Side-chain changes in a minibinder against a Streptomycetaceae DUF2958 protein

The target is a DUF2958 domain-containing protein from Streptomycetaceae.

Target sequence: MRTRPPEIHRELRGHAFYPPEQDLAAIPPLYGTDHQPAENAIVHLRYVAPWGEWYITELDPDTGEAFGWAALGDDTTQGEWGYIDLPALESFASGPDQLVRRDLHHQPVPARDCLPHGRSR

Starting binder: SNAEIREAVLARLAASLRLHKKRRDERTSDEAGESMMEQTVGVLVKNGLTEDEARRAVRRVRDRVAAE

The two are predicted to dock like this:
């Protein structure tokens, strides 16, 4: 049963916050990538705002609860793996500076190939 | 604006800490929670708070979530 709230800022954002249902269904559920090093997990979604960036490797499509890597501000060396509340990110909008946008050009790739710090090992 | 960014990052911290509390597994260790809070302090300071003000704001969020 889906408890994920409907998007509330789609018009202001100019695009859907979530990918099409087919693409959502392809993302591993929570704990679905837990059997391997995090750097090998596929990042299916990338989100960006002026105040942070988020890379998603697992998602419960019914709740919008996700797991992935997040970094706030300009210093990506402080990024960390953790749980990410996608509905909460979608809901932030006191103005255009806060909007979290889905990277519409992102292609699913291993975390080691797209995370800011992954290239440094 | 700076105030809008501060509001967003604190709201994001609260949402992340709620999930951390809910899941309580090795992937949400105390170190990950501390890292989230430190990142939040850094953004708050870059957006107008003193370090002391930022740390107080972050602790208030942590304590509020813990009490829920």
């Amino acid at each position: 049963m889906r408890t994920r709230p409907p998007e509330i800022h789609r018009e202001l954002r100019g695009h859907a916050f979530y990918p099409p249902e087919q693409d959502l269904a392809a993302i591993p559920p929570l704990y679905g990538t837990d059997h391997q090093p995090a750097e090998n997990a596929i990042v299916h979604l990338r989100y960006v705002a002026p105040w942070g960036e988020w890379y998603i490797t697992e998602l419960d499509p019914d709740t919008g609860e996700a797991f992935g890597w997040a970094a706030l501000g300009d210093d990506t060396t402080q990024g960390e793996w953790g749980y990410i509340d996608l509905p909460a990110l979608e809901s932030f909008a006191s103005g255009p500076d806060q909007l979290v946008r889905r990277d519409l050009h992102h292609q699913p790739v291993p975390a080691r190939d797209c995370l800011p710090h992954g290239r440094s090992r | 604006s700076n105030a809008e960014i501060r509001e967003a990052v604190l709201a994001r911290l609260a949402a992340s800490l709620r999930l951390h509390k809910k899941r309580r597994d090795e992937r949400t260790s105390d170190e990950a929670g501390e890292s989230m809070m430190e990142q939040t302090v850094g953004v708050l300071v870059k957006n107008g708070l003193t370090e002391d003000e930022a740390r107080r704001a972050v602790r208030r969020v942590r304590d509020r979530v813990a009490a829920e």

All structures and shifts in binding described here were computed, not measured.

Asp25→Phe + Arg27→Asn + Gln39→Leu was worth a look, because it sharply impaired predicted binding relative to the starting design, the initial reference. The binder's Asp25 had hydrogen-bonded to target Tyr31 and Tyr83, Arg27 had formed salt bridges with target Asp34 and Glu58, and Gln39 had hydrogen-bonded to the target backbone at Leu72 and Gln78. The replacements were poorly equipped for that polar work, but the candidate could not be placed reliably, and no single change could be blamed.

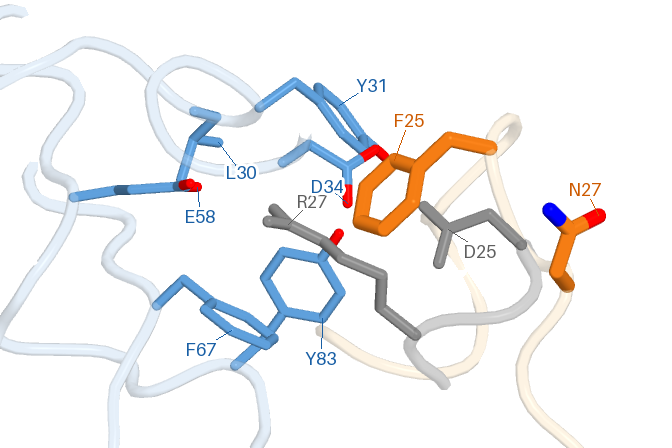
Arg27→Asn and Asp25→Phe overlaid on the reference pose near target Tyr31, Asp34, Glu58 and Tyr83, with old side chains gray, new ones orange and target residues blue. Throughout, dashed lines are the polar contacts of just the one model drawn; the text follows the consensus of the predictions, so the two can differ.

By the model's reckoning, the Ser16→Lys candidate was a far weaker binder than the reference. Ser16, in the binder's first helix, had only grazed target Tyr83, and the lysine version found no trustworthy binding position. Burying a charge near hydrophobic target residues may have been costly, though the contacts did not establish that.

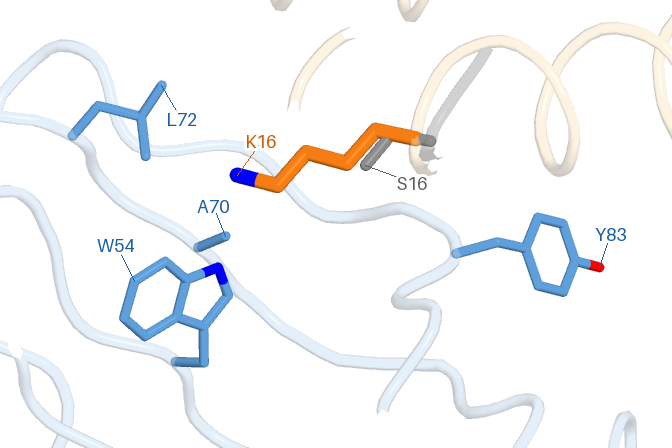
Ser16→Lys overlaid on the reference pose, with target Trp54, Ala70, Leu72 and Tyr83.

I'd call Arg23→Glu a heavy loser for predicted binding. The binder's Arg23 had paired with target Glu65 and rested against Tyr83. The candidate's placement was uncertain, but reversing the charge probably turned attraction to Glu65 into repulsion.

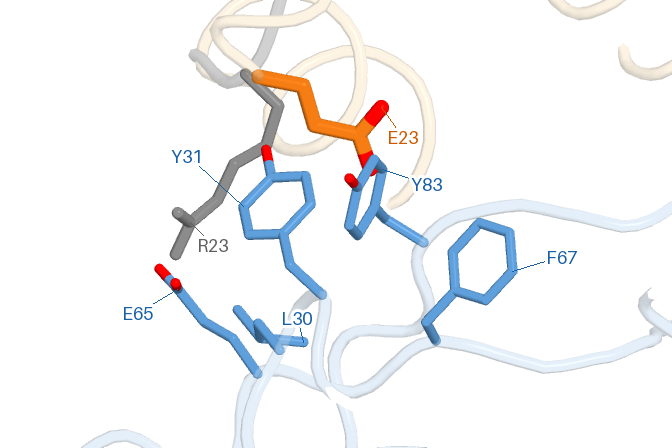
Arg23→Glu overlaid on the reference pose, near target Tyr31, Glu65 and Tyr83.

Grafting Glu4→Ile + Ser35→Val onto the reference greatly loosened its predicted grip. Ile4 still lay against target Ser94 and Gln98, without the glutamate's like-charge approach to Asp97, and Val35 still met target Glu80. Elsewhere, binder Ala11 left target Phe92 and binder Gln39 lost its hydrogen bond to the Leu72 backbone. Those indirect losses may have outweighed the relief of charge repulsion.

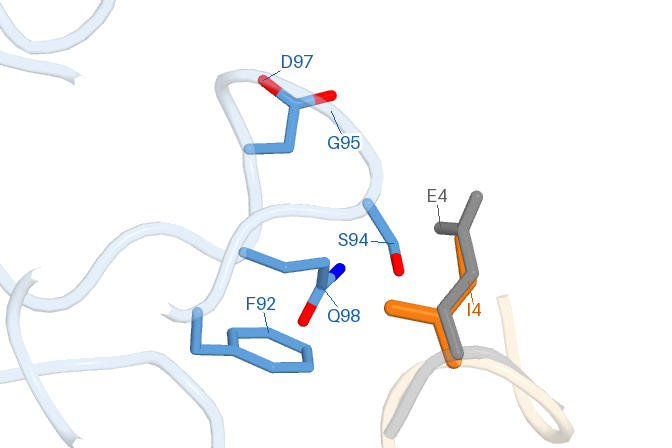
Glu4→Ile beside target Ser94, Asp97 and Gln98.

The Glu7→Asp + Ala11→Ser candidate's modeled grip was much looser than before. Both changes sat in the first helix. Glu7 had hydrogen-bonded to target Ser94, whereas the shorter aspartate merely brushed Phe92. Ala11 had leaned on that phenylalanine, and serine made no lasting contact. Both new residues also favor helices less, which could have added to the cost.

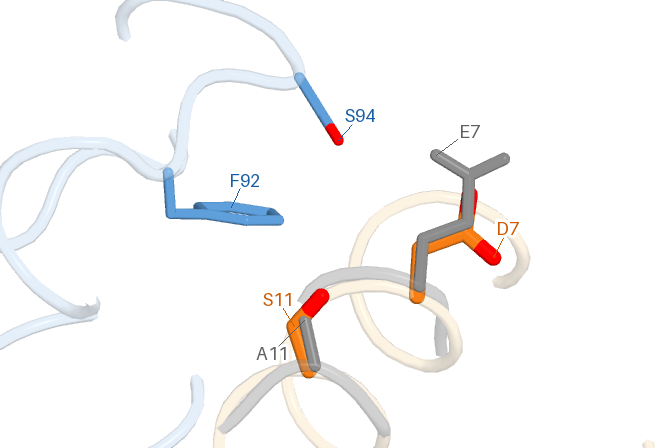
Glu7→Asp and Ala11→Ser with target Phe92 and Ser94.

When Asp25→Ala was modeled, the complex was severely destabilized, with no dependable binding arrangement left. This candidate isolated the aspartate in the loop between the binder's helices. Alanine could not accept hydrogen bonds from target Tyr31 and Tyr83 as the carboxylate had, which suggested that those bonds helped anchor the loop.

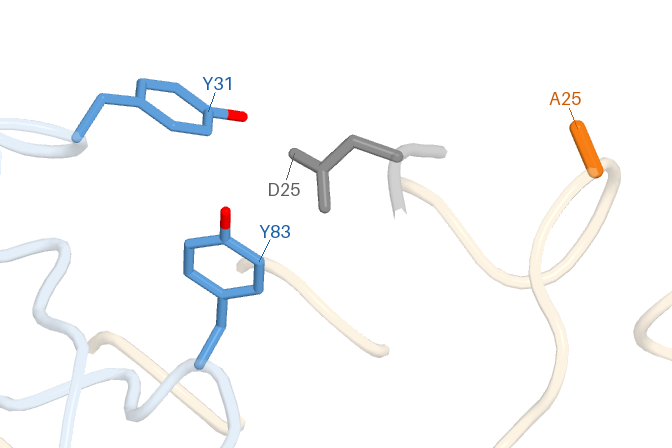
Asp25→Ala overlaid on the reference pose, with target Tyr31 and Tyr83.

Arg12→Phe + Ser16→Ala was worth a look, because it improved predicted binding. The binder's Arg12 had lain against target Trp51, Leu72 and Phe92 without a salt bridge. Phenylalanine kept those neighbors and also reached Trp54 and Leu89, so an uncharged ring seemed better suited to this greasy pocket. Ala16 skimmed target Tyr83 as serine had, and may have steadied the helix. Although binder Arg27 lost its salt bridge to target Asp34, the pair was carried forward as the new reference.

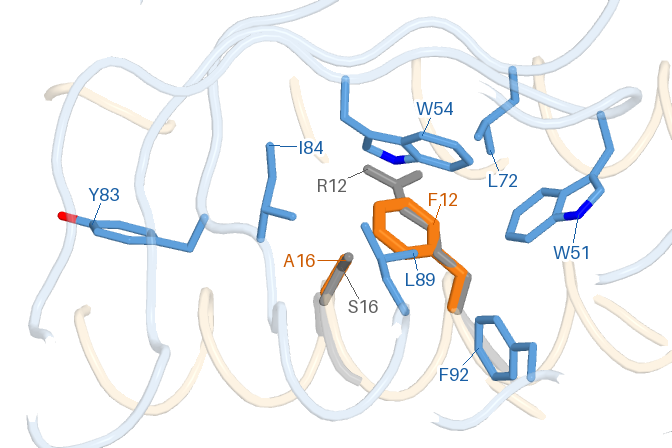
Arg12→Phe and Ser16→Ala among target Trp51, Trp54, Leu72, Tyr83, Leu89 and Phe92.

By the model's reckoning, the Arg23→Lys candidate was a stronger binder than the reference, and it took over that role. Lysine preserved both the salt bridge to target Glu65 and the contact with Tyr83. Nearby, binder Arg27 regained its bridge to target Asp34 while giving up a hydrogen bond to Tyr83. Together with the glutamate result, this suggested that position 23 needed positive charge, with the slimmer lysine perhaps letting the loop settle better.

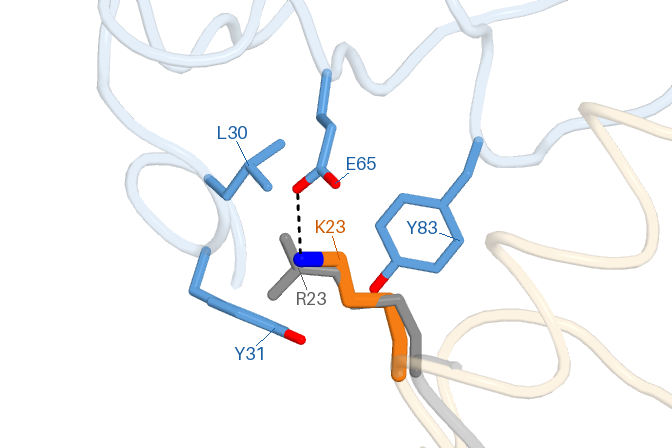
Arg23→Lys near target Tyr31, Glu65 and Tyr83.

I'd call Glu7→Gln + Phe12→Ile + Lys46→Phe a big loser for binding in the prediction. Ile12 touched target Trp51, Ala88 and Leu89 but no longer reached Trp54, Leu72 or Phe92. In the binder's second helix, Phe46 gave only a glancing contact with target Asp74, where lysine had formed a salt bridge. Gln7 lost what little contact glutamate still had. Either the underfilled pocket or the missing charge pair could have driven the drop.

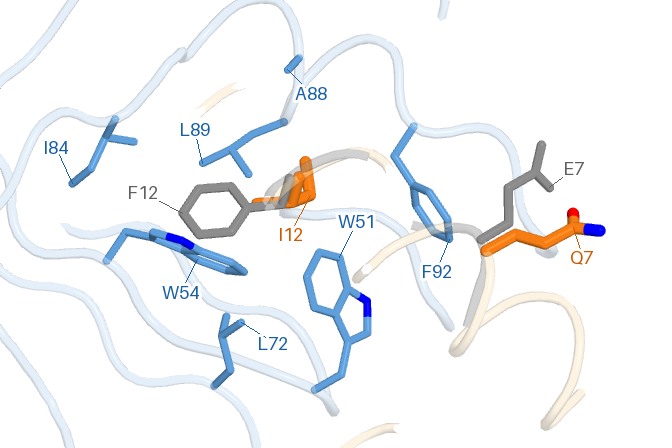
Phe12→Ile and Glu7→Gln with target Trp51, Trp54, Leu72, Ala88, Leu89 and Phe92.

Grafting Arg27→Val + Gln39→Phe onto the reference loosened its computed grip considerably. Val27 lost hold of the target, giving up arginine's salt bridges to Asp34 and Glu58 and its packing against Tyr31 and Phe67. Phe39 spread over target Leu72 and Gln78 through Glu80, but its ring could not replace glutamine's hydrogen bonds to the backbone. The added surface contact apparently did not pay for the polar losses.

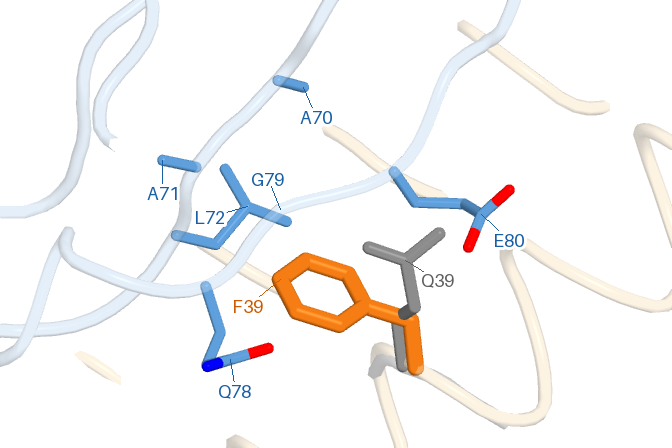
Gln39→Phe beside target Leu72, Gln78, Gly79 and Glu80, with the previous binder overlaid on the new pose.

The Glu4→Leu + His20→Met + Thr28→Val candidate's predicted grip was tighter than before, making it the reference. Leu4 stayed against target Gln98, though a backbone hydrogen bond there disappeared. Met20 lightly touched target Tyr83, where histidine had made no stable contact, and loop residue Val28 added Tyr83 to threonine's contact with Gly82. Binder Phe12 also picked up target Ile84. More nonpolar cover around Tyr83 plausibly helped, but the changes were not tested separately.

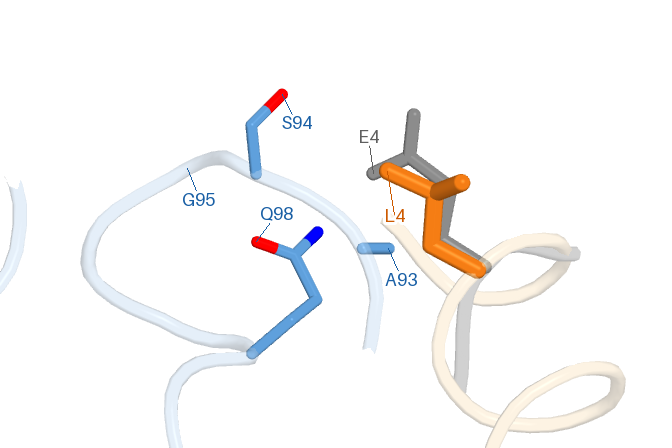
Glu4→Leu near target Ala93, Ser94, Gly95 and Gln98.

When Ala32→Ser was modeled, the complex was essentially unaffected, and the reference stayed. Both side chains, in the binder's second helix, only brushed target Glu80 and Trp81, so the added hydroxyl seemed to have little to do. Elsewhere, binder Ser1 gained a backbone hydrogen bond with target Gln98, while Val28 slipped off target Gly82.

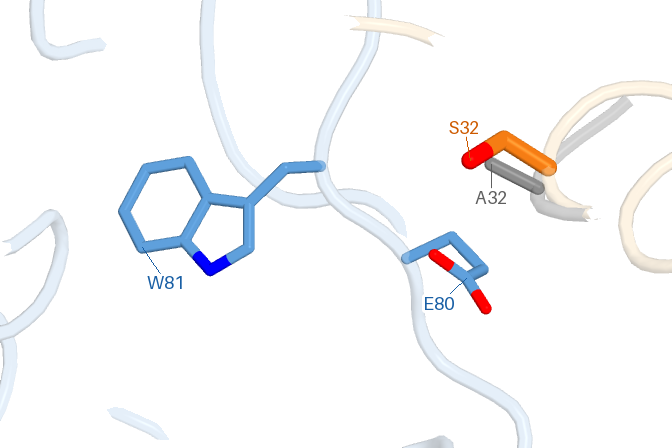
Ala32→Ser next to target Glu80 and Trp81.

Leu4→Trp + Val9→Ala + Ala16→Tyr was worth a look, because it hardly moved predicted binding despite the added bulk. Trp4 extended beyond target Gln98 onto a patch including Pro50, Trp51, Phe92 and Leu99. Ala9 kept valine's contact with Trp51, and Tyr16 hydrogen-bonded to the backbone of target Trp81. However, binder Asp25 stopped packing against target Tyr31, and Gln39 against Leu72. Gains and losses may have canceled, and the changes were not kept. Tyrosine's fit did argue against size alone as the earlier problem with Lys16.

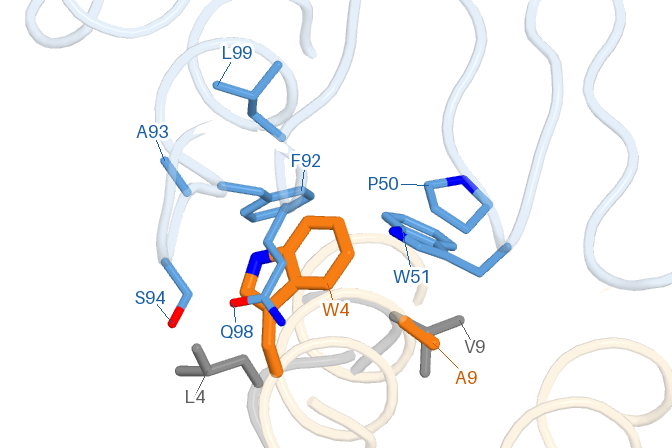
Leu4→Trp and Val9→Ala with target Pro50, Trp51, Phe92, Gln98 and Leu99.

By the model's reckoning, the Lys22→Phe candidate bound much more weakly than the reference. Lys22, late in the binder's first helix, had shared target Glu65 with Lys23, whereas phenylalanine found no steady partner. Farther along that helix, Ile5 and Ala8 came off target Trp51, and Ala11 off Phe92. I inferred that the salt bridge helped hold the whole helix in position.

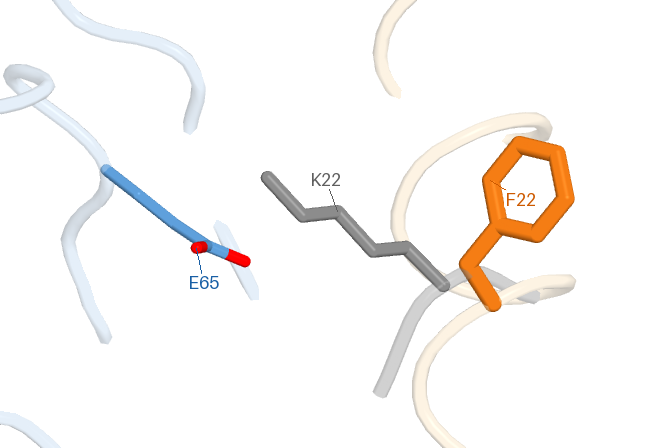
Lys22→Phe with target Glu65.

I'd call Ala16→Pro + Lys22→Arg + Ala32→Gln a major loser for expected binding. Arg22 kept the bridge to target Glu65 but came close to the target's positively charged Arg2. Gln32 settled against target Glu80, and Pro16 still only grazed Tyr83. Binder Phe12, meanwhile, lost target Ile84 and Phe92. A mid-helix proline could have distorted the helix carrying that ring, although the charge repulsion might also have contributed.

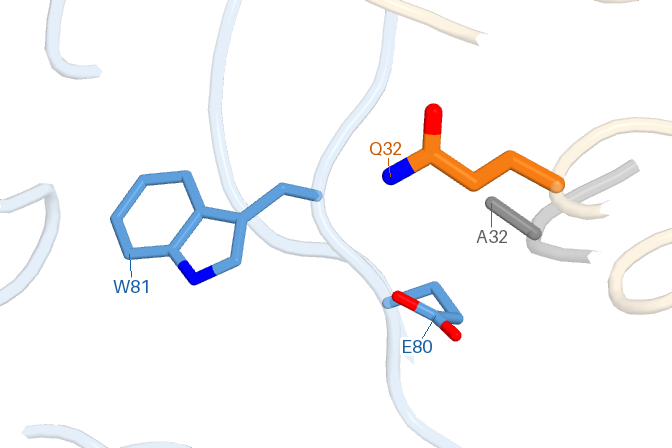
Ala32→Gln alongside target Glu80 and Trp81.

Grafting Val9→Phe + Val28→Ile onto the reference left its predicted grip far looser. Phe9 added target Phe92 to valine's contact with Trp51, but binder Ile5 and Ala8 lost Trp51, and Ala11 lost Phe92. In the loop, Ile28 held target Tyr83 but not Gly82. The new ring may have wedged the first helix away from the very aromatics it touched, though its effect was not isolated.

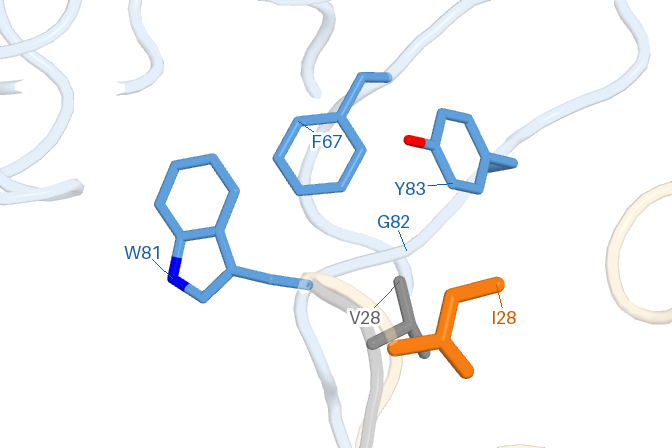
Val28→Ile near target Phe67, Trp81, Gly82 and Tyr83.

The Arg27→Lys + Val28→Leu candidate's computed grip was much looser than before. Neither new loop residue stayed in touch with the target, so arginine's bridges to Asp34 and Glu58 vanished along with valine's packing on Gly82 and Tyr83. Binder Asp25 also let go of target Tyr31. Keeping the charge was not enough here: the loop may have needed arginine's broad, hydrogen-bonding tip, valine's compact shape, or both.

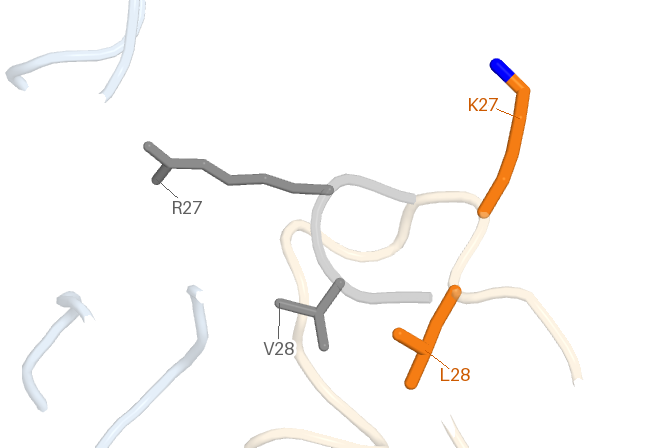
Arg27→Lys and Val28→Leu, with the previous binder overlaid on the new pose and no target residue near enough to draw.

When Phe12→Trp + Leu19→Ile + Arg27→Ile was modeled, the complex was strongly destabilized. Trp12 still occupied the pocket, trading target Phe92 for Ala70, and Ile19 kept leucine's contacts except target Ile84. Ile27 had no lasting target contact, and binder Asp25 lost its hydrogen bonds to target Tyr31 and Tyr83. The detached loop looked the likeliest cause, so this did not rule out tryptophan at position 12.

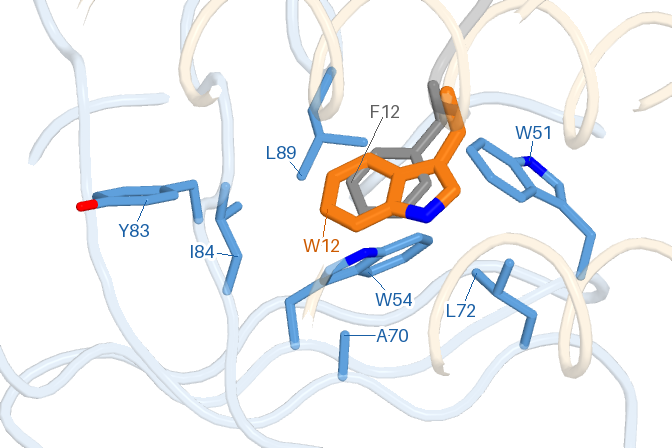
Phe12→Trp among target Trp51, Trp54, Ala70, Leu72, Ile84 and Leu89.

The best design overall carried Glu4→Leu + Arg12→Phe + Ser16→Ala + His20→Met + Arg23→Lys + Thr28→Val. It was predicted to bind far better than the starting design, with a confidently modeled interface.

Final binder: SNALIREAVLAFLAAALRLMKKKRDERVSDEAGESMMEQTVGVLVKNGLTEDEARRAVRRVRDRVAAE

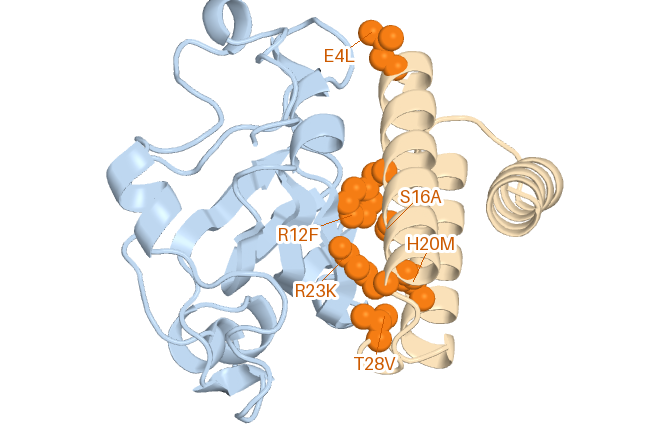
The whole final complex, with the target pale blue, the binder pale orange and side chains that differ from the start as orange spheres.

For this target, the predictions favored a hydrophobic first-helix face backed by precise polar anchors. At binder position 12, they favored phenylalanine in the pocket lined by target Trp51, Trp54, Leu72, Ile84, Leu89 and Phe92. Around it, modest nonpolar side chains at 5, 8, 9 and 11 covered target Trp51 and Phe92, while Leu19 and Val28 lay against target Tyr83.

The favored anchors were lysines at binder positions 22 and 23 for target Glu65, aspartate at 25 for target Tyr31 and Tyr83, and arginine at 27 for target Asp34 and Glu58. In the second helix, Gln39 bonded to the target backbone and Lys46 paired with target Asp74. The evidence was firmest for 22, 23 and 25, which were changed alone, although every candidate that replaced Arg27 also fared far worse.

The predictions argued against swapping those anchors for hydrophobic residues, putting an acid at 23 or placing lysine at 16. From combined changes, they also cautioned against proline in the first helix, a bulky ring at 9 and anything longer than valine at 28. Binder positions 4 and 32 looked more tolerant, but extra contact area alone did not reliably improve predicted binding.